The starting design is a 67-residue minibinder of three helices, set against a Cytophagales protein containing a type I restriction enzyme R protein N-terminal domain. Every structure and binding outcome here is a computed prediction, with no assay behind it.

Target sequence: MPSSFLWEIYVMKDLVAQLSEVTLNLPSYTMNIEKGDQGKYFVFDPIRKKKLLLTPEEWVRQHITHYLVEHMKYPGSLISLEKGLKYNALQKRFDILVLDRSGASFFLIECKAPDVKLSQRTVEQVCVYNNKFNAPYICISNGRMHFCLKKDLQTGKYSQISHFPEFEQNQ

Starting design: VVWPKGVSDNPDEAFRLFEKQQDEEEARFARENPLSWREQFELFLEFIDEAEKRGGKGAKELLEELQ

Predicted structure:
């Protein structure tokens, strides 16, 4: 049994309370969260239709996907979240990949925990990774700041945009 | 969702501008939300918990010495 001092520290480490105190640059919403053993939390992911361990990065990912679906009217069925691929710890992963209606890559998003500063290295790594998908839009985000680029598919050059891309009007 | 003003067609210039804006946000975040301090504290607590598993003695003493 942990000492009373350690028990007080565990009580102070309520992850949901800590994450909820962080102001994101995304609309808040009521996340479907269950408390598990040992201070763990699980969130229901409506896109993957399963419970996931809640982490600071997953908190950001869930906020972004919620915004894309509920506010920007992205079809949830075209959002792919990397799941079930178990390579080594260095495996290639995308956090969020949105497909267009033809099944081609549309928008590739890399999520970071809210306390992680976004770096030029992260931008470069996502751009290199996008050579595989050739999505016309990419973004990196820690939920507080978003850095989005548009790729000119003819030249391969990136330029900054100041919005998430619109998913076509007649979707 | 709030987007910083000013975009650039030059991706290197765009990220440099973004970094300056991010530095301001990081300063605000650090004042209001010391999550990085809590991560360091969490690693410290894992160290104490591991010491208790190995014998239990000294966890409270180790914590007092480090504070």
């Amino acid at each position: 049994m942990p000492s009373s001092f350690l028990w007080e520290i565990y009580v102070m480490k309520d992850l949901v309370a800590q994450l909820s105190e962080v102001t994101l640059n995304l609309p808040s919403y009521t996340m479907n969260i269950e408390k598990g053993d040992q201070g763990k939390y699980f969130v229901f992911d409506p896109i993957r239709k399963k419970k996931l361990l809640l982490t600071p990065e997953e908190w950001v990912r869930q906020h972004i996907t919620h915004y894309l679906v509920e506010h920007m009217k992205y079809p949830g069925s075209l959002i792919s979240l990397e799941k079930g691929l178990k390579y080594n710890a260095l495996q290639k992963r995308f956090d969020i990949l949105v497909l267009d209606r033809s099944g081609a890559s549309f928008f590739l998003i890399e999520c970071k925990a809210p306390d992680v500063k976004l770096s030029q290295r992260t931008v470069e790594q996502v751009c290199v990774y996008n050579n595989k998908f050739n999505a016309p839009y990419i973004c990196i985000s820690n939920g507080r700041m978003h850095f989005c680029l548009k790729k000119d598919l003819q030249t391969g050059k990136y330029s900054q945009i100041s919005h998430f891309p619109e998913f076509e009007q007649n979707q | 969702v709030v987007w910083p003003k000013g975009v650039s067609d030059n991706p290197d210039e765009a990220f440099r501008l973004f970094e300056k804006q991010q530095d301001e946000e990081e300063a605000r975040f650090a004042r209001e939300n010391p999550l990085s301090w809590r991560e360091q504290f969490e690693l410290f607590l894992e160290f104490i918990d591991e010491a208790e598993k190995r014998g239990g003695k000294g966890a409270k003493e180790l914590l007092e010495e480090l504070q």

The binder sits on the target mainly through its N-terminal loop and first helix. In the loop, Trp3 lies against the target's His146, Cys148 and Phe164, and Ser8 makes backbone hydrogen bonds with the target's Gln160. On the helix, Phe15 and Phe18 cover a patch around the target's Phe147. Further along, the binder's Asp23 pairs with the target's Lys117, and its Glu25 and Glu26 with the target's Arg144. Each step is compared with the baseline, the best design up to that point.

## Step 1: Phe15

The edit is tyrosine in place of the binder's Phe15, whose ring rests on the target's Ser119, Gln120, Val123 and Phe147. Against the baseline, predicted binding is a tie, and the edit is not kept.

Tyrosine hydrogen-bonds to the target backbone at Leu118 and Gln120 but leaves Phe147, while the binder's Val7 picks up the target's Ile161. The polar gain may simply offset the lost aromatic contact.

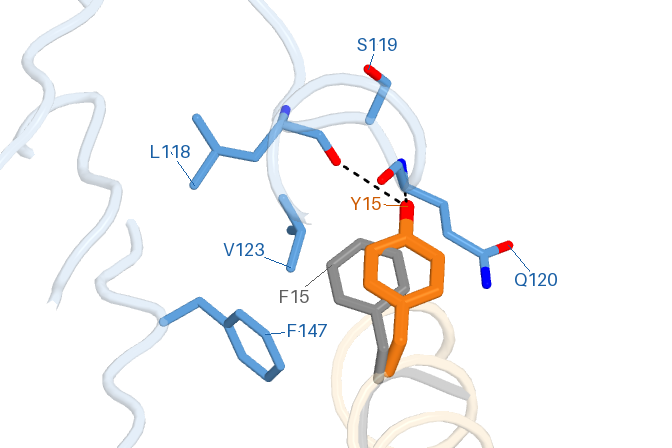
Tyrosine in place of Phe15 beside the target's Leu118, Gln120 and Phe147, with the old side chain gray, the new one orange and target residues blue. The close-ups each come from a single predicted structure, whose polar contacts are dashed; a bond that most other predictions lack is treated as absent in the text.

## Step 2: Asn33

Glutamate goes in place of Asn33, a binder loop residue that only grazes the target's Glu21 and Val22. The edit is predicted to make the binder bind much worse, so the baseline stands.

The variant cannot be placed reliably on the target. Repulsion from the target's Glu21, or a disturbed loop after the first helix, could be responsible.

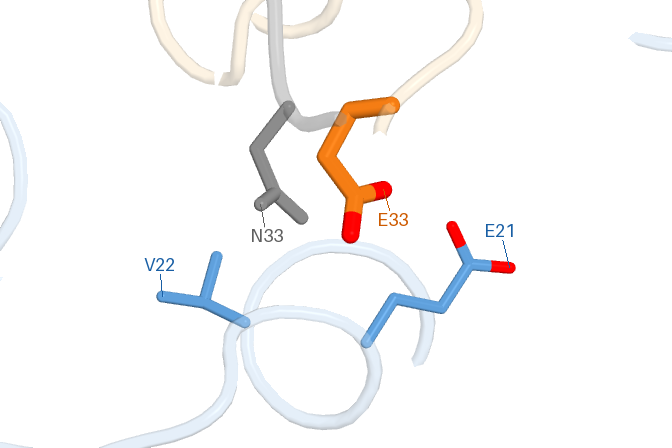
Glutamate in place of Asn33, with the target's Glu21 and Val22.

## Step 3: Phe18 and Ile48

This step puts leucine in place of Phe18 and valine in place of Ile48. The binder's Phe18 lies against the target's Leu118, Met145, His146 and Phe147, while Ile48, on the second helix, has no consistent target contact. Modelled binding drops, and both edits are discarded.

No dependable binding arrangement emerges. Losing the well-surrounded ring is the likelier cause, but the edits cannot be separated here.

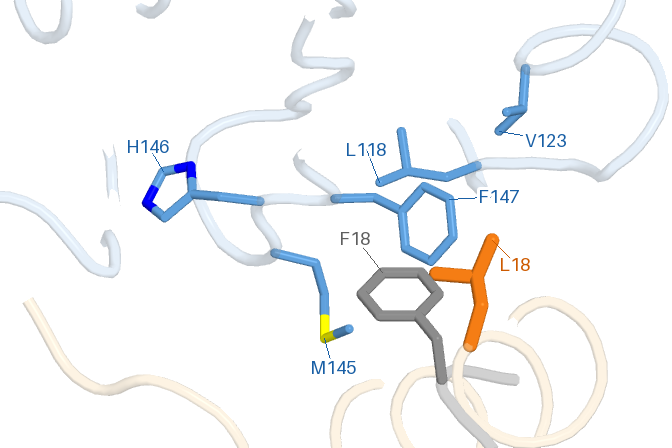
Leucine in place of Phe18, with the target's Leu118, Met145, His146 and Phe147.

## Step 4: Leu45

The edit is glutamate in place of Leu45, a second-helix residue with no regular hold on the target. In predicted binding, variant and baseline come out about level, and leucine stays.

Glutamate finds no lasting partner either, which probably explains why a charge is tolerated in this pose.

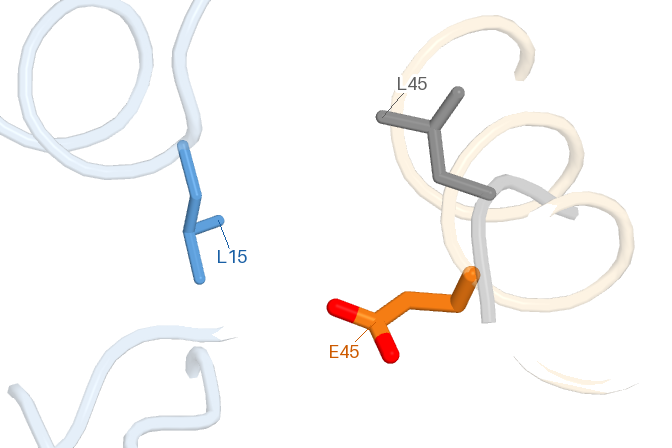
Glutamate in place of Leu45 near the target's Leu15, with the old binder laid onto the new pose.

## Step 5: Val7

Threonine goes in place of Val7, which leans on the target's Gln160 from the binder's N-terminal loop. The binder is expected to bind about the same, and the edit is left behind.

The pose moves, yet threonine keeps the Gln160 contact. The two side chains share a branched shape, which may matter more here than polarity.

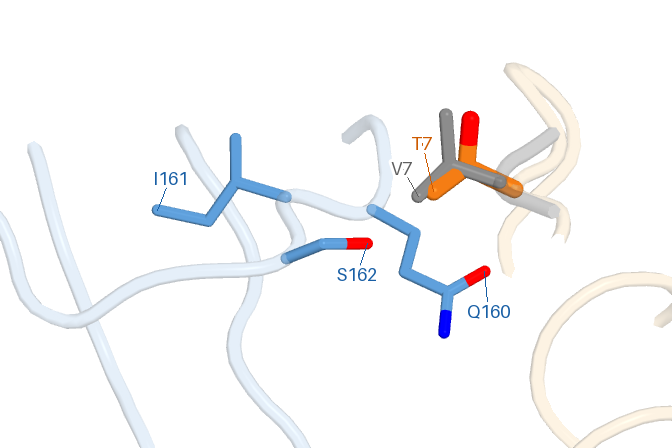
Threonine in place of Val7, with the target's Gln160, Ile161 and Ser162.

## Step 6: Ala14

This step tries glutamate in place of Ala14, whose methyl group on the first helix meets the target's Phe147 and Gln160. Computed binding falls, and alanine is retained.

The prediction settles on no trustworthy pose. A longer, charged side chain probably fits poorly so close to the target's aromatic ring.

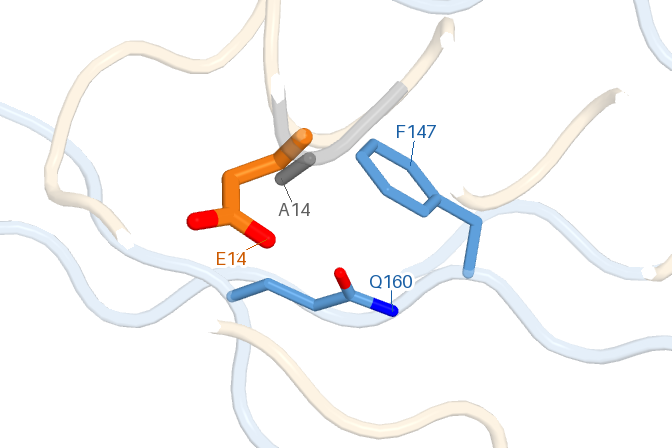
Glutamate in place of Ala14, with the target's Phe147 and Gln160.

## Step 7: Glu39

The edit is asparagine in place of Glu39, on the second helix and without a steady partner on the target. Predicted binding favors neither variant nor baseline, so nothing is carried forward.

Asparagine also stays clear of the target, suggesting that this charge contributes little.

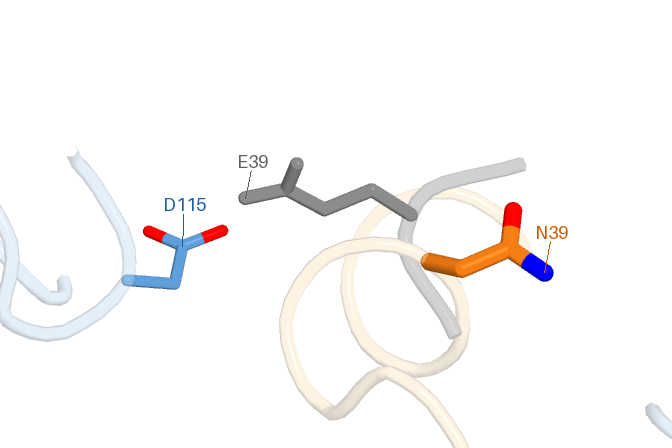
Asparagine in place of Glu39, with the target's Asp115.

## Step 8: Phe15 and Asn33

Valine in place of Phe15 comes together with glutamate in place of Asn33. The binder's ring contacts the target from Ser119 to Val123 and at Phe147, while the asparagine brushes Glu21 and Val22. The pair is predicted to make binding much worse and is dropped.

The variant's placement is uncertain. The glutamate alone gives a similarly large loss in step 2, so this step cannot tell us what valine does.

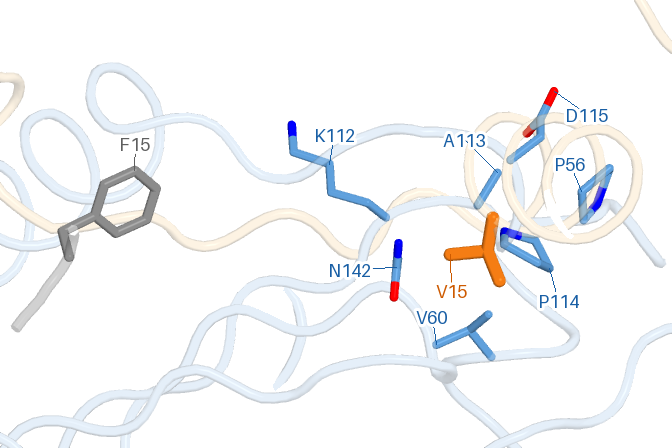
Valine in place of Phe15, with the variant laid onto the earlier design's pose and the target's Pro56, Val60, Pro114 and Asp115 drawn.

## Step 9: Phe18

Threonine goes in place of Phe18, the binder ring set against the target's Leu118 and Met145 through Phe147. Modelled binding drops sharply, and phenylalanine stays.

There is no reliable pose to inspect. Threonine is small, polar and a poor helix former. Together with step 3, this suggests that the patch needs a large nonpolar side chain.

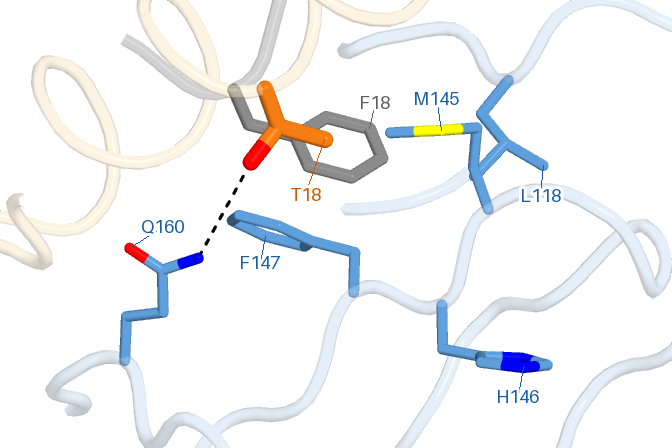
Threonine in place of Phe18, with the target's Leu118, Met145, His146 and Phe147.

## Step 10: Pro11 and Gln67

The edits are lysine in place of Pro11 and serine in place of Gln67. The binder's Pro11, early in the first helix, just reaches the target's Tyr158, and the terminal Gln67 has no stable contact. In predicted binding the advantage goes to the variant, which becomes the baseline with both edits.

Lysine stretches along the target's Val123, Cys127, Leu149 and Tyr158 and forms a salt bridge with Glu124. The binder's Arg28 also gains a hydrogen bond to the target's Thr23 backbone, while Ser67 stays unengaged. Lysine's long nonpolar stem and charged tip plausibly explain the gain, though neither edit is tested alone.

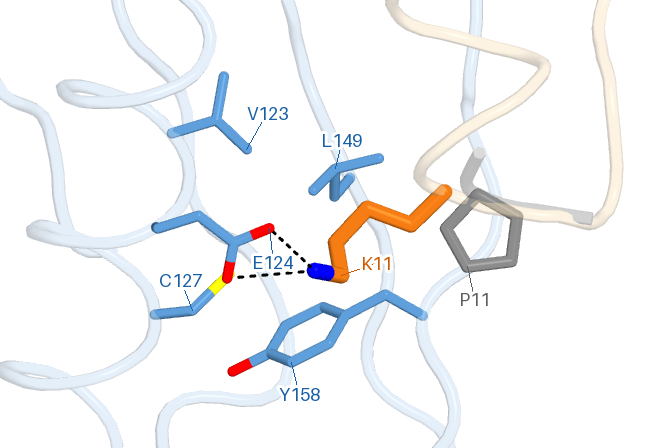
Lysine in place of Pro11, with the target's Val123, Glu124, Cys127, Leu149 and Tyr158.

## Step 11: Arg28

This step puts leucine in place of the binder's Arg28, which hydrogen-bonds to the target's Thr23 backbone but sits near the like charge of Arg144. The binder is predicted to bind far worse, so arginine remains.

Leucine keeps no hold on the target. The binder's Val7 also loses the target's Ser162, and Glu25 no longer lies snugly against Arg144. Any relief from repulsion seems outweighed by the lost contacts.

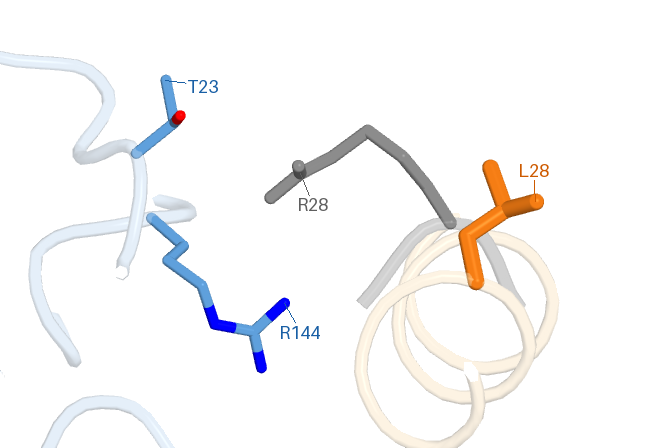
Leucine in place of Arg28, with the target's Thr23 and Arg144.

## Step 12: Glu25 and Phe29

The edits are leucine in place of Glu25 and methionine in place of Phe29. The binder's glutamate pairs with the target's Arg144 and touches Met145, and the ring covers Val22, Asp115 and Arg144. Computed binding falls steeply, and neither edit is kept.

Leucine retains only Met145, and methionine hardly reaches Arg144. The binder's Glu26 loses its Arg144 salt bridge and Arg28 its Thr23 bond, although Glu19 gains a bridge to the target's Lys117. The loosened grip around Arg144 is a likely cause, but it cannot be assigned to either edit alone.

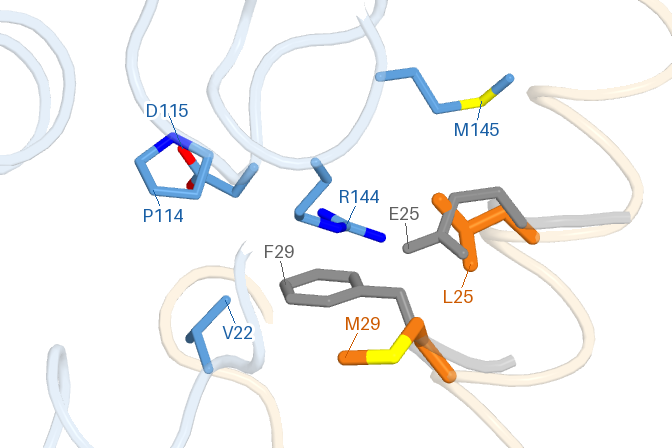
Leucine in place of Glu25 and methionine in place of Phe29, with the target's Val22, Asp115, Arg144 and Met145.

## Step 13: Phe47

Arginine goes in place of Phe47, a second-helix residue with no consistent target contact. Against the baseline, predicted binding favors the variant, and the edit is carried forward.

Arginine lies against the target's Leu15, and the pose shifts. The binder's Phe15 gains the target's Leu118, Phe29 trades Asp115 for Thr23, and Trp37 hydrogen-bonds to Thr23. The binder's Arg28 gives up its own Thr23 bond, and Glu25 sits less closely on Arg144. Since the new arginine forms no salt bridge, the benefit may come from reseating the binder more than from charge.

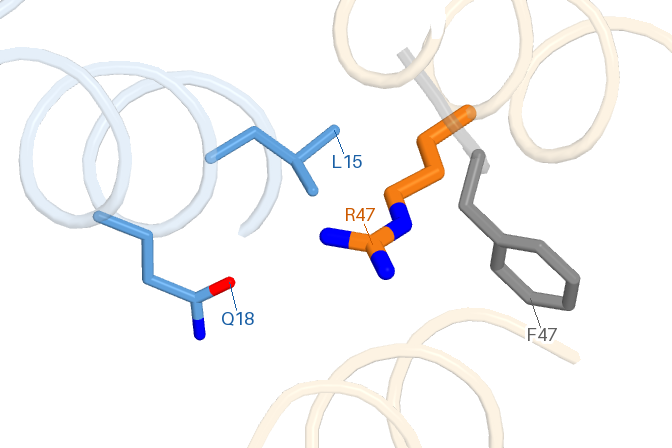
Arginine in place of Phe47 near the target's Leu15 and Gln18, with the old binder laid onto the new pose.

## Step 14: Glu26

The edit is isoleucine in place of the binder's Glu26, which forms a salt bridge with the target's Arg144. It is expected to make binding much worse and is not adopted.

Isoleucine touches the target's Lys117 instead. The binder's Phe15 loses Leu118, and Trp37 loses both Pro56 and its Thr23 hydrogen bond. As in step 12, a large predicted loss accompanies the broken salt bridge, which may help position the whole binder.

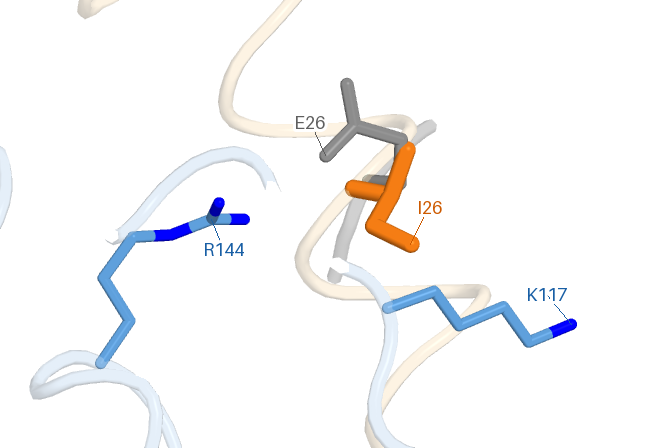
Isoleucine in place of Glu26, with the target's Lys117 and Arg144.

## Step 15: Leu63

This step tries alanine in place of Leu63, on the third helix, which now rests on the target's Val11 and Asp14. Modelled binding holds about steady, and the baseline is unchanged.

Alanine makes no lasting contact, so the leucine's contribution appears to be small.

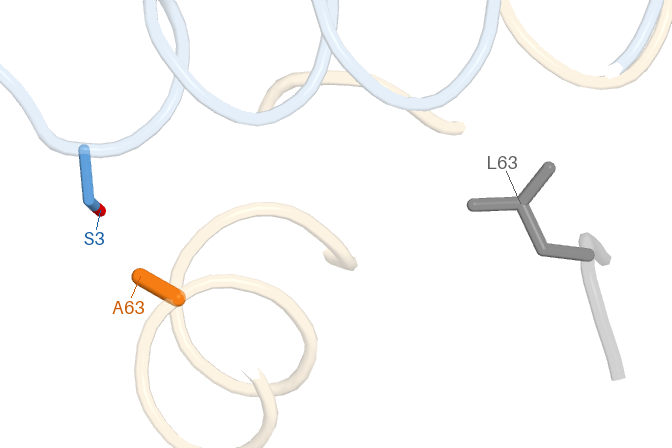
Alanine in place of Leu63 near the target's Ser3, with the old binder laid onto the new pose.

## Step 16: Ala51

Leucine goes in place of Ala51, on the second helix and only faintly in contact with the target's Val11. Predicted binding favors the baseline by a wide margin, so alanine stays.

Leucine finds no target partner, and the pose moves. The binder's Phe29 returns from the target's Thr23 to Asp115, Phe15 loses Leu118, and Val7 loses Ile161. Extra bulk may disturb the binder's own helix packing, though the contacts do not establish this.

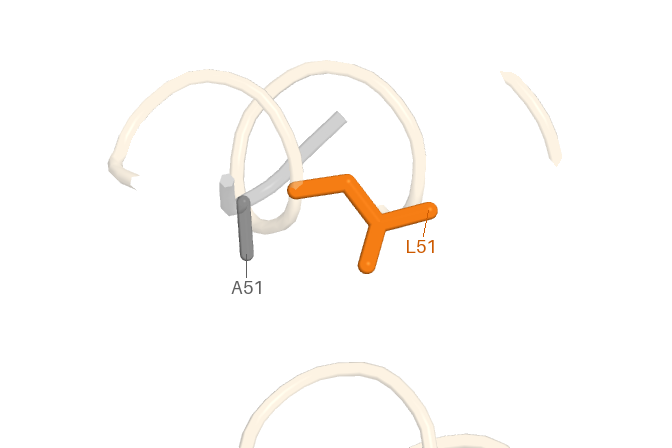
Leucine in place of Ala51, with the old binder laid onto the new pose and no target residue close enough to draw.

## What the target wants

The best design comes from step 13 and carries Lys11, Arg47 and Ser67. It is predicted to bind far better than the starting design, with a confidently modelled interface.

Final design: VVWPKGVSDNKDEAFRLFEKQQDEEEARFARENPLSWREQFELFLERIDEAEKRGGKGAKELLEELS

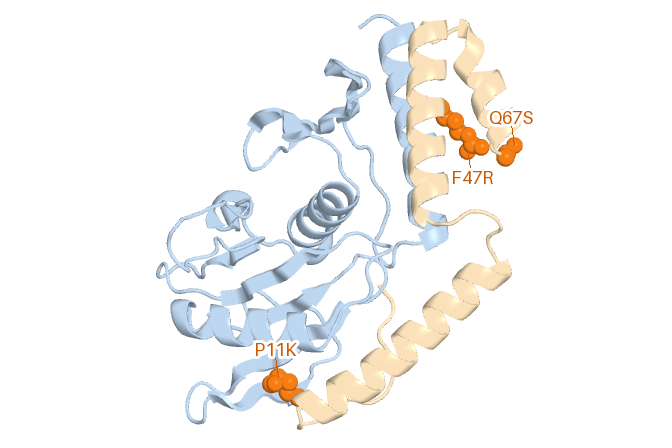
The whole final complex, with the target pale blue, the binder pale orange and the side chains that differ from the start as orange spheres.

The predictions favor a first helix that fills the surface around the target's Phe147. That means a large nonpolar ring at binder position 18, phenylalanine or tyrosine at 15, and a small residue at 14. Lysine at 11, tested only alongside Ser67, extends this contact to the target's Leu149 and Tyr158, although its Glu124 salt bridge is absent from the final model. The binder's Trp3 and Ser8 hold the N-terminal loop in place but are never varied.

Around the target's Arg144, the predictions favor glutamate at binder position 26 and arginine at 28, with Glu25 and Phe29 supported only as a pair.

They also favor arginine at 47, with the second helix engaged. In the final model, the binder's Trp37, Phe41 and Phe44 meet the target's Trp59, Ile48 meets Met12, Ile33 and Tyr41, and Arg38 and Asp49 pair with Asp115 and Lys35. The binder's Leu45 now touches the target's Tyr41, so its earlier tolerance of glutamate may no longer hold. Binder positions 7, 39 and 63 each accept the one edit tried.

The predictions argue against shrinking Phe18, placing glutamate at 14 or 33, making 26 or 28 hydrophobic, and adding bulk at 51. The results at 33 and 51 also warn that a residue with little target contact is not necessarily free to change.